Interviewer: A phenylalanine stands out on a helix of our target, a barstar (barnase inhibitor) domain-containing protein from Pseudomonadota, in a site otherwise rich in acidic side chains. The binder is an antibody Fv.

The target sequence is: MNRFSVDGKALGDWAKFHDYFAGEFGFPGYYGRNMDAWNDCMSDYCYEHGIVSLRIDDAGALKERNPEIFAALVECSAFINWRATKEGGDPLIVLSYWA

The starting design is: VH: QVQLVQSGAEVKKPGASVKVSCKASGYTSTEASINWVRQAPGQGLEWMGDIHPDDGYTQYDKKFQGRVTMTRDTSISTAYMELSRLRSDDTAVYYCARKDYLTLFRDRKEVWGQGTTVTVSS VL: DIQMTQSPSFLSASVGDRVTITCRASQGIHYYLAWYQQKPEKAPKRLIYAADFLSSGVPSRFSGSGSGTEFTLTISSLQPEDFATYYCQQYSWGLSTFGQGTKLEIK

This is the structural model for those sequences.
């Protein structure tokens, strides 16, 4: 299991959000900086490197500052897990936060 | 209800530029992009690029790189597509489409504008 | 760049027929494929996303399948209102690409 943590305040706008994930997970230079691209690139990372455990510190601050980013992260993490497990596979990402 | 209303038809000469507007009304999320797609008469759909309205990040298909500019004015919920150095084969209907990310549990309706006909002729 | 190739380019069928349209990606796109229907002088309408999810309001006679590089759109019992041109679209990573289209006509 590959463990990551990020300050929720560092994800508080879309530019910072996409910069963090593209940098931390080595997304390709043609990364489209949208959540469909995030789903694809995060899935690729997890299939190559194994399950990702991502803890969001101060997730309450993120939720308050940009609820749409918080919702997108939660929804898209669940979506790639659902897709991976639909036919008996393992989940890809474990998202943890206290908000 | 989200609606996209595009500017009216344009007739242009070769070498000119055209700027098409796409105004959004109703609820819009900050992560939804405005995509531009064109269709020449009798031809298929051709993706041109997109713009993320919140931060203005753009991507263009290589075919249009250097000739297309996509911008937005968030104060009036309007996106723009400008195509320069027009040629006769740029004659097409130009669509904008609001595309949100898609998940299992949310019907994020994809919305298209009505299309803007651009005719490039001598 | 990812190229999308549809087959057939043209299809003639009768009401009630089962119709299948295929789409092939030049490289793997996992499941990031959508199917669109376009009627004359109208904007396209998304039928399917993520290869096999039915968009809201789309009749259950439409279905999608496939992953990786090979994808299909199926209409289980063709209806008169299904005359249209159908496009596949990949939307992974950043740049998007449409297939060349399949025109479906009634016999």
């Amino acid at each position: 299991m590959n463990r990551f943590s990020v300050d929720g305040k560092a994800l508080g706008d879309w530019a910072k959000f996409h910069d963090y994930f593209a940098g931390e997970f080595g997304f390709p230079g043609y990364y489209g900086r949208n959540m469909d691209a995030w789903n694809d690139c995060m899935s690729d990372y997890c299939y190559e490197h194994g399950i990702v455990s991502l803890r969001i510190d101060d997730a309450g601050a993120l939720k308050e500052r940009n609820p749409e980013i918080f919702a997108a992260l939660v929804e898209c993490s669940a979506f790639i897990n659902w897709r991976a497990t639909k036919e008996g596979g393992d989940p890809l990402i474990v998202l943890s936060y206290w908000a | 209800q989200v609606q996209l209303v595009q500017s009216g038809a344009e007739v242009k000469k070769p070498g000119a530029s055209v700027k098409v507007s796409c105004k959004a009304s109703g609820y819009t999320s900050t992560e939804a992009s405005i995509n531009w797609v064109r269709q020449a008469p009798g031809q298929g759909l051709e993706w041109m690029g997109d713009i993320h309205p919140d931060d203005g990040y753009t991507q263009y298909d290589k075919k249009f790189q250097g000739r297309v500019t996509m911008t937005r004015d968030t104060s009036i919920s309007t996106a723009y597509m400008e195509l320069s150095r027009l040629r006769s084969d740029d004659t097409a209907v130009y669509y904008c489409a609001r595309k949100d990310y898609l998940t299992l549990f949310r019907d994020r309706k994809e919305v298209w504008g009505q299309g803007t006909t651009v005719t490039v002729s001598s | 760049d990812i190229q999308m190739t549809q087959s057939p380019s043209f299809l003639s069928a009768s009401v009630g027929d089962r119709v299948t349209i295929t789409c092939r990606a030049s490289q793997g796109i996992h499941y990031y494929l959508a199917w669109y229907q376009q009627k004359p002088e109208k904007a396209p309408k998304r039928l399917i996303y993520a290869a096999d999810f039915l968009s809201s309001g789309v009749p259950s006679r439409f279905s999608g399948s496939g992953s990786g590089t090979e994808f299909t759109l199926t209409i289980s019992s063709l209806q008169p209102e299904d005359f249209a041109t159908y496009y596949c679209q990949q939307y992974s990573w950043g740049l998007s690409t449409f297939g060349q289209g399949t025109k479906l006509e009634i016999k």

How should we read the comparisons?

Designer: Every structure and effect here is computed, and none comes from measurement. Numbering is sequential along each chain. Binder residues carry VH or VL, and residues without a chain label belong to the target. Each step is compared with the working design, the best so far.

Interviewer: What happens with VH D55G, VL Y31N and VL Y91F?

Designer: The variant is predicted to bind much worse. In the starting design, VL Y31 lies against F79 and R83, VL Y91 rests on D36, and VH D55 only grazes the target. The variant has no reliable placement, so the cost cannot be assigned to one mutation.

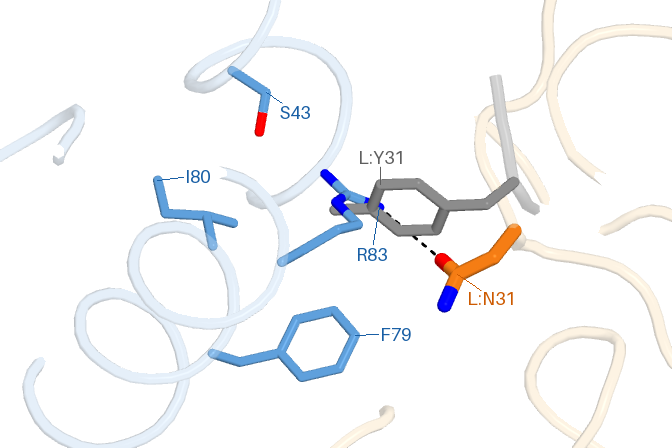
VL Y31N, with the old side chain in gray, the new one in orange and target S43, F79, I80 and R83 in blue. Only one of the repeated predictions is pictured each time, with dashes for its possible hydrogen bonds; a bond that most other predictions lack is treated as absent in the text.

Interviewer: And VH K99D with VL Y32Q and VL W93Y?

Designer: Together they are predicted to improve binding, and all three enter the working design. VL Q32 trades the tyrosine's hydrogen bonds to the N39 and D40 backbone for bonds to the D36 backbone and the D40 side chain. VL Y93 keeps the tryptophan's packing on Y30, D40 and C41 and adds a hydrogen bond to D44. Both are donors suited to an acidic patch. VH position 99 makes no lasting contact either way, though nearby VH R108 switches its salt bridge from E75 to D36.

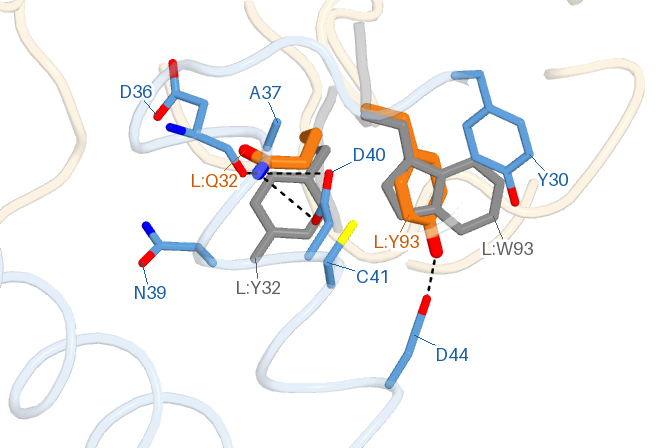
VL W93Y and VL Y32Q beside target Y30, D36, D40, C41 and D44.

Interviewer: What about the reversal VL Q32Y alone?

Designer: That is predicted to impair binding sharply. Tyrosine still bonds to D40, but the bond to the D36 backbone disappears. The slimmer, flexible glutamine probably reaches both partners more easily, and it stays.

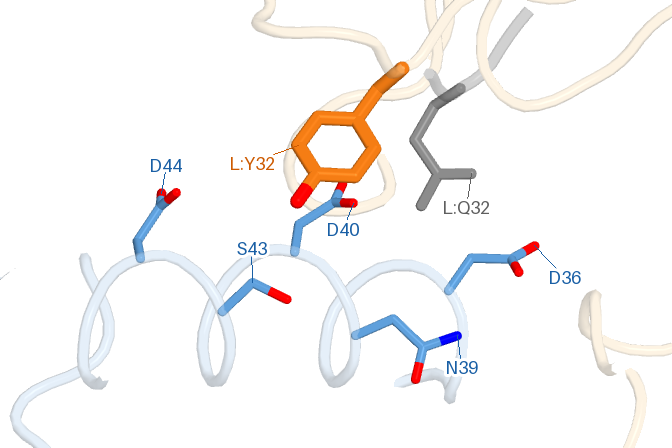
VL Q32Y among target D36, N39, D40, S43 and D44.

Interviewer: How do VH Q59L, VH L102D and VL Y93T fare?

Designer: This combination is predicted to bind far worse. VH L102 loses its contacts with D36 and F79 on becoming aspartate, and the binder adopts a different pose, with VL T93 merely brushing D7, K9 and A10. Losing an aromatic ring and adding negative charge near an acidic surface could both contribute.

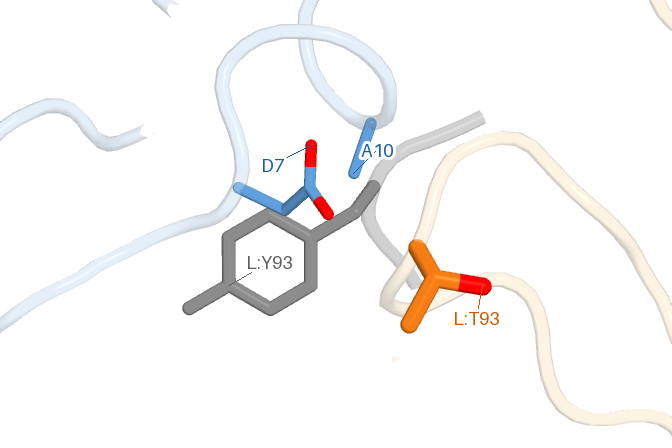
VL Y93T near target D7 and A10, with the old binder overlaid on the new pose.

Interviewer: Take VH T103G with VL S92A.

Designer: The pair is predicted to bind better and is carried forward. VH T103 packs against E75, whereas glycine hydrogen bonds to it through the backbone. VH F105 gains packing on F79 and W82, although VH L102 lets go of D36 and F79. VL A92 gives up the serine's bond to D40. Glycine may let CDR-H3 settle against the helix, but neither mutation is isolated here.

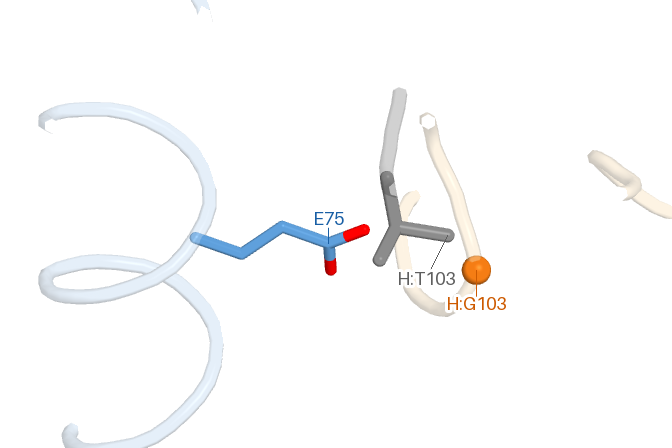
VH T103G at target E75, with the old binder overlaid on the new pose.

Interviewer: What of VL Y91S, VL A92S and VL G94N?

Designer: They are predicted to impair binding severely. In the working design, VL Y91 covers D36, while VL A92 and VL G94 lightly touch the target. No dependable complex emerges for the variant, so disruption of CDR-L3 is only an inference.

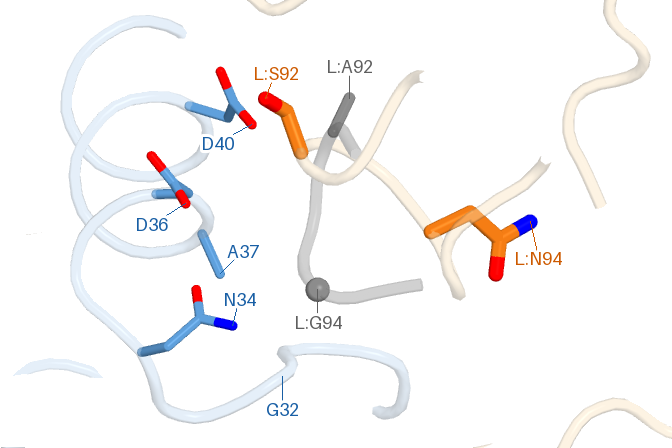
VL G94N and VL A92S overlaid on the earlier pose, near target G32, N34, D36, A37 and D40.

Interviewer: And VH F105K, VL H30R and VL G94K?

Designer: The result is predicted to bind much worse. It replaces the VH F105 ring, which contacts E75, A78, F79 and W82, and VL H30, which bonds to D44. Its pose is uncertain, but positive charge alone seems a poor substitute for fit, even on an acidic target.

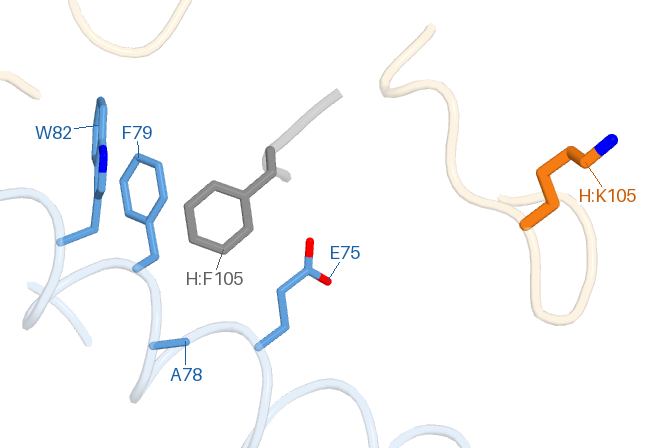
VH F105K overlaid on the earlier pose, beside target E75, A78, F79 and W82.

Interviewer: What does VL F53Y do?

Designer: It is predicted to impair binding greatly. The phenylalanine in CDR-L2 touches both F79 and W82, while tyrosine keeps only W82. VH G103 also loses its bond to E75, and VH F105 its contact with A78. The added hydroxyl may be hard to accommodate in this aromatic cluster.

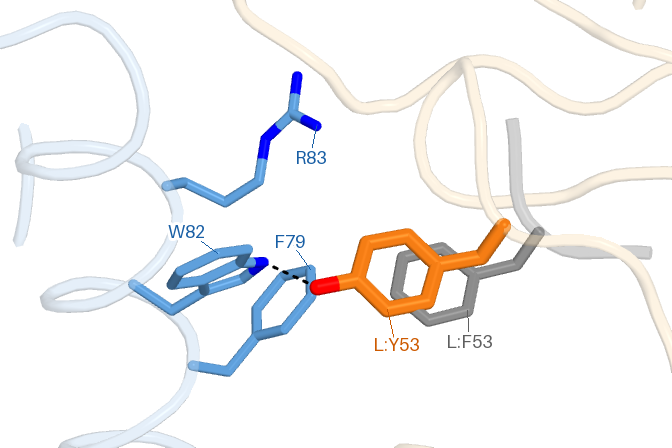
VL F53Y next to target F79, W82 and R83.

Interviewer: And VL Y93W by itself?

Designer: Tryptophan is predicted to bind far worse. It retains the hydrogen bonds to G32, D40 and D44 but no longer packs against C41 or D44, and the bond from VH G103 to E75 goes. The larger ring may fit less well, though these modest changes only partly explain so large an effect.

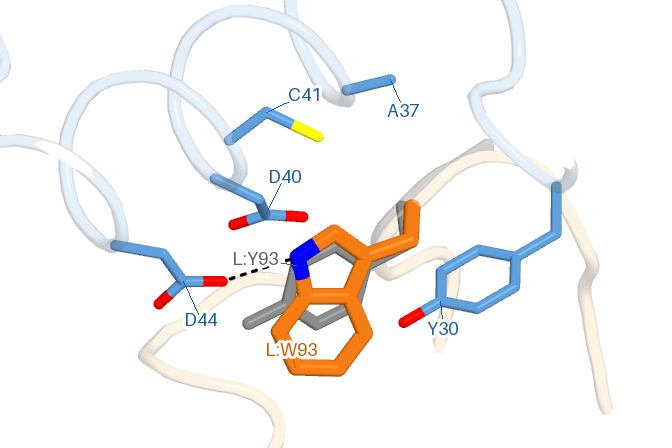
VL Y93W among target Y30, A37, D40, C41 and D44.

Interviewer: How about VL Y93G?

Designer: Glycine is also predicted to bind much worse, and the model cannot place the variant with confidence. It has neither a ring to cover Y30 and C41 nor a hydroxyl for D44, which plausibly removes an anchor.

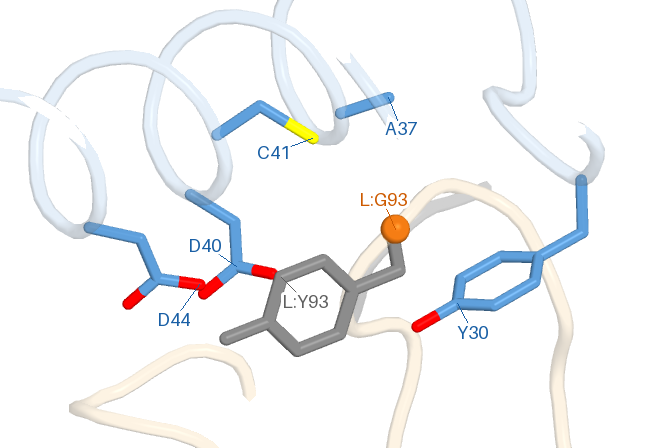
VL Y93G with target Y30, A37, D40, C41 and D44.

Interviewer: What follows from VH F105I with VL G94R?

Designer: These mutations are predicted to impair binding heavily. No trustworthy pose shows the new contacts. Isoleucine may match F79 and W82 less well than a flat ring, and arginine may crowd the spot where glycine skims G32, N34 and A37.

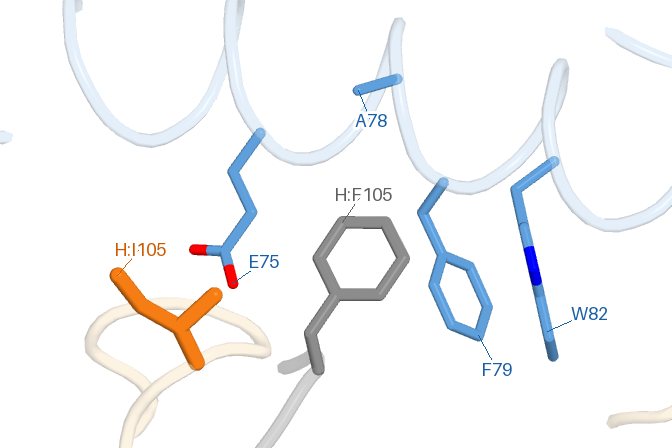
VH F105I overlaid on the earlier pose, near target E75, A78, F79 and W82.

Interviewer: And VL G94N alone?

Designer: It is predicted to bind far worse. Asparagine gains packing on Y30, and VL Y31 gains a bond to E87. However, VL Y31 leaves F79, VH Y57 leaves G32, and VH G103 loses its bond to E75. A side chain here seems to shift both chains on the target.

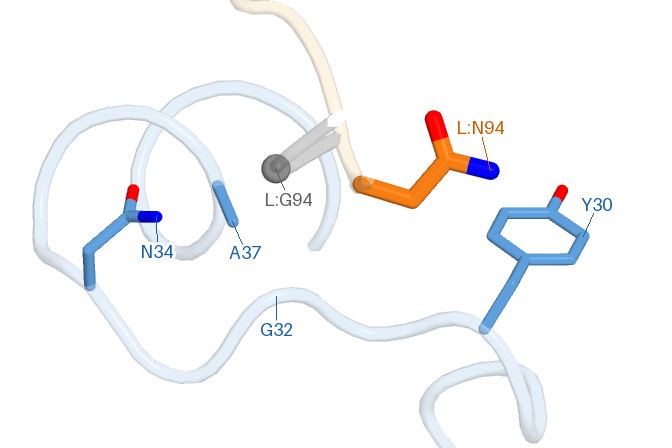
VL G94N beside target Y30, G32, N34 and A37.

Interviewer: Consider VH L104I, VL A92V and VL Y93W.

Designer: This step is predicted to impair binding strongly. VH I104 keeps F79 but drops the leucine's contacts with E75, and VH G103 loses its bond there too. VL W93 loses D44, while VL V92, like alanine, hardly meets D40. The tryptophan is costly alone, so the share of the other two is unclear.

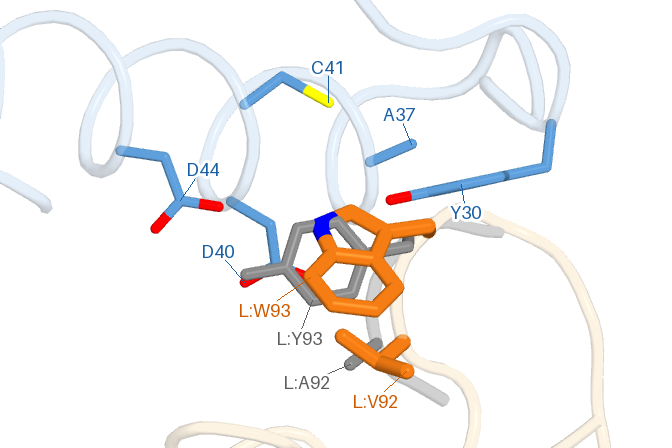
VL Y93W and VL A92V near target Y30, A37, D40, C41 and D44.

Interviewer: What about VH Y101D?

Designer: Aspartate is predicted to bind worse. The CDR-H3 tyrosine bonds to N34 and lies across N34, M35 and D36. Its replacement gives that up and puts a negative charge near D36, where repulsion is likely. New packing by VH L102 on W14 and M35 apparently does not compensate.

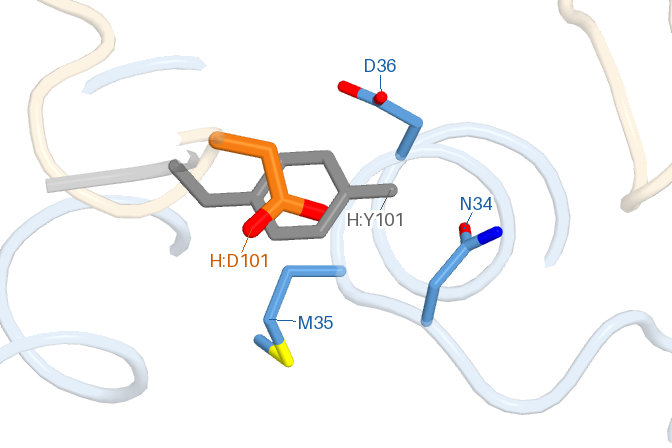
VH Y101D facing target N34, M35 and D36.

Interviewer: And VL F53S?

Designer: That mutation is predicted to impair binding severely, leaving no credible pose. Serine is small and polar, so it presumably cannot cover F79 and W82. Taken with the tyrosine variant, this suggests a preference for a wholly nonpolar ring.

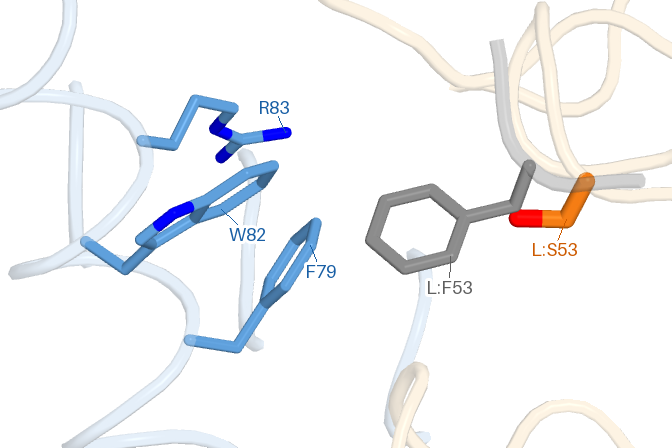
VL F53S beside target F79, W82 and R83.

Interviewer: How do VH L102V, VH G103T and VH L104I compare?

Designer: The trio is predicted to bind worse. VH V102 gains F79 and VH I104 gains W82, but the backbone bonds from VH positions 103 and 104 to E75 give way to a bond from the threonine side chain. Three consecutive beta-branched residues may restrict the loop's shape.

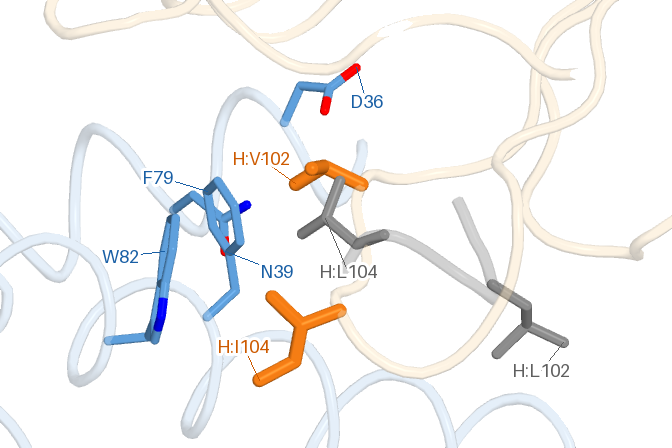
VH L104I and VH L102V near target D36, N39, F79 and W82, with the old binder overlaid on the new pose.

Interviewer: What of VH S29F, VH Y57F and VL A92S?

Designer: They are predicted to impair binding greatly. VH F57 still rests on G32 and R33 but lacks the hydroxyl that bonds to the backbone of target Y31. VH F29 finds no stable contact, while its neighbours VH T30 and VH E31 lose their bonds to E68 and packing on W14, respectively. VL S92 bonds to D40 and CDR-H3 gains some packing, apparently too little to offset this.

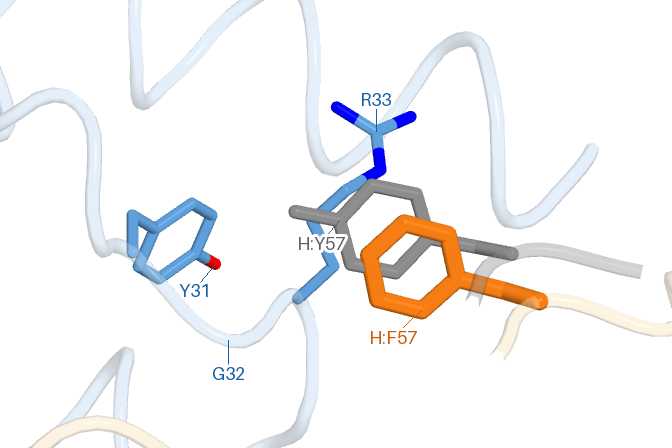
VH Y57F alongside target Y31, G32 and R33.

Interviewer: And VH E31Y?

Designer: It is predicted to improve binding and joins the working design. The CDR-H1 glutamate touches W14 but sits near the like charge of E68. Tyrosine packs against both W14 and M35, bonds to the M35 backbone, and uses its own backbone to bond to E68. Relief of repulsion and added packing probably both help, although VH Y57 loses contact with G32.

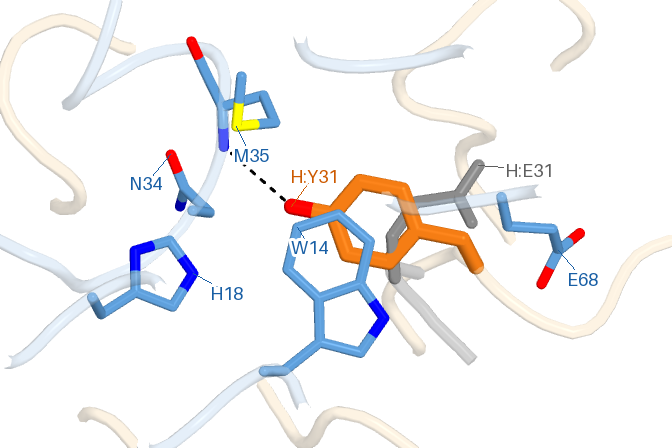
VH E31Y among target W14, H18, N34, M35 and E68.

Interviewer: Which design ranks highest overall?

Designer: The one carrying VH E31Y, VH K99D, VH T103G, VL Y32Q, VL S92A and VL W93Y. It is predicted to bind far better than the start, with a confidently modelled interface.

Its sequence is: VH: QVQLVQSGAEVKKPGASVKVSCKASGYTSTYASINWVRQAPGQGLEWMGDIHPDDGYTQYDKKFQGRVTMTRDTSISTAYMELSRLRSDDTAVYYCARDDYLGLFRDRKEVWGQGTTVTVSS VL: DIQMTQSPSFLSASVGDRVTITCRASQGIHYQLAWYQQKPEKAPKRLIYAADFLSSGVPSRFSGSGSGTEFTLTISSLQPEDFATYYCQQYAYGLSTFGQGTKLEIK

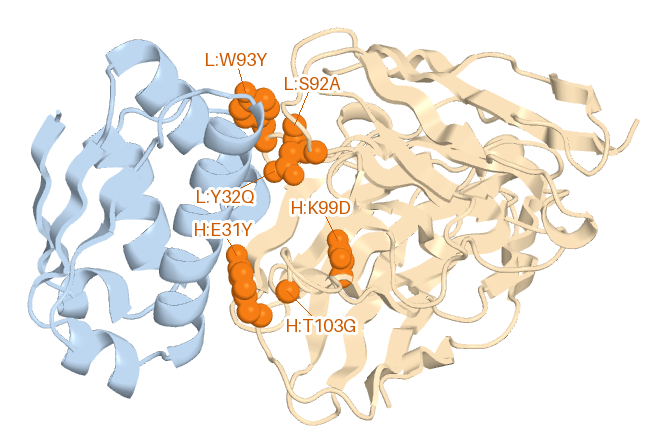
The whole final complex, with the target in pale blue, the binder in pale orange and side chains that differ from the start as orange spheres.

Interviewer: So what does this target want from a binder?

Designer: The predictions favor nonpolar rings against F79 and W82, supplied by VL F53 and VH F105. Beside them, VL Y31 covers F79 and R83, and VL D52 forms salt bridges with R83 and K86.

Along D36, D40 and D44, they favor hydrogen bond donors of fitting size, especially VL Q32 and VL Y93, with glycine kept at VL position 94. E75 is held by the backbone of VH G103 and VH L104, while the tyrosines VH Y31 and VH Y101 cover the surface from W14 to N34, M35 and D36.

They disfavor acidic side chains near D36 or E68, polar replacements for VL F53, and either a larger ring or no side chain at VL position 93. Added positive charge and extra beta branching in CDR-H3 also fare poorly, though that evidence comes only from combined mutations.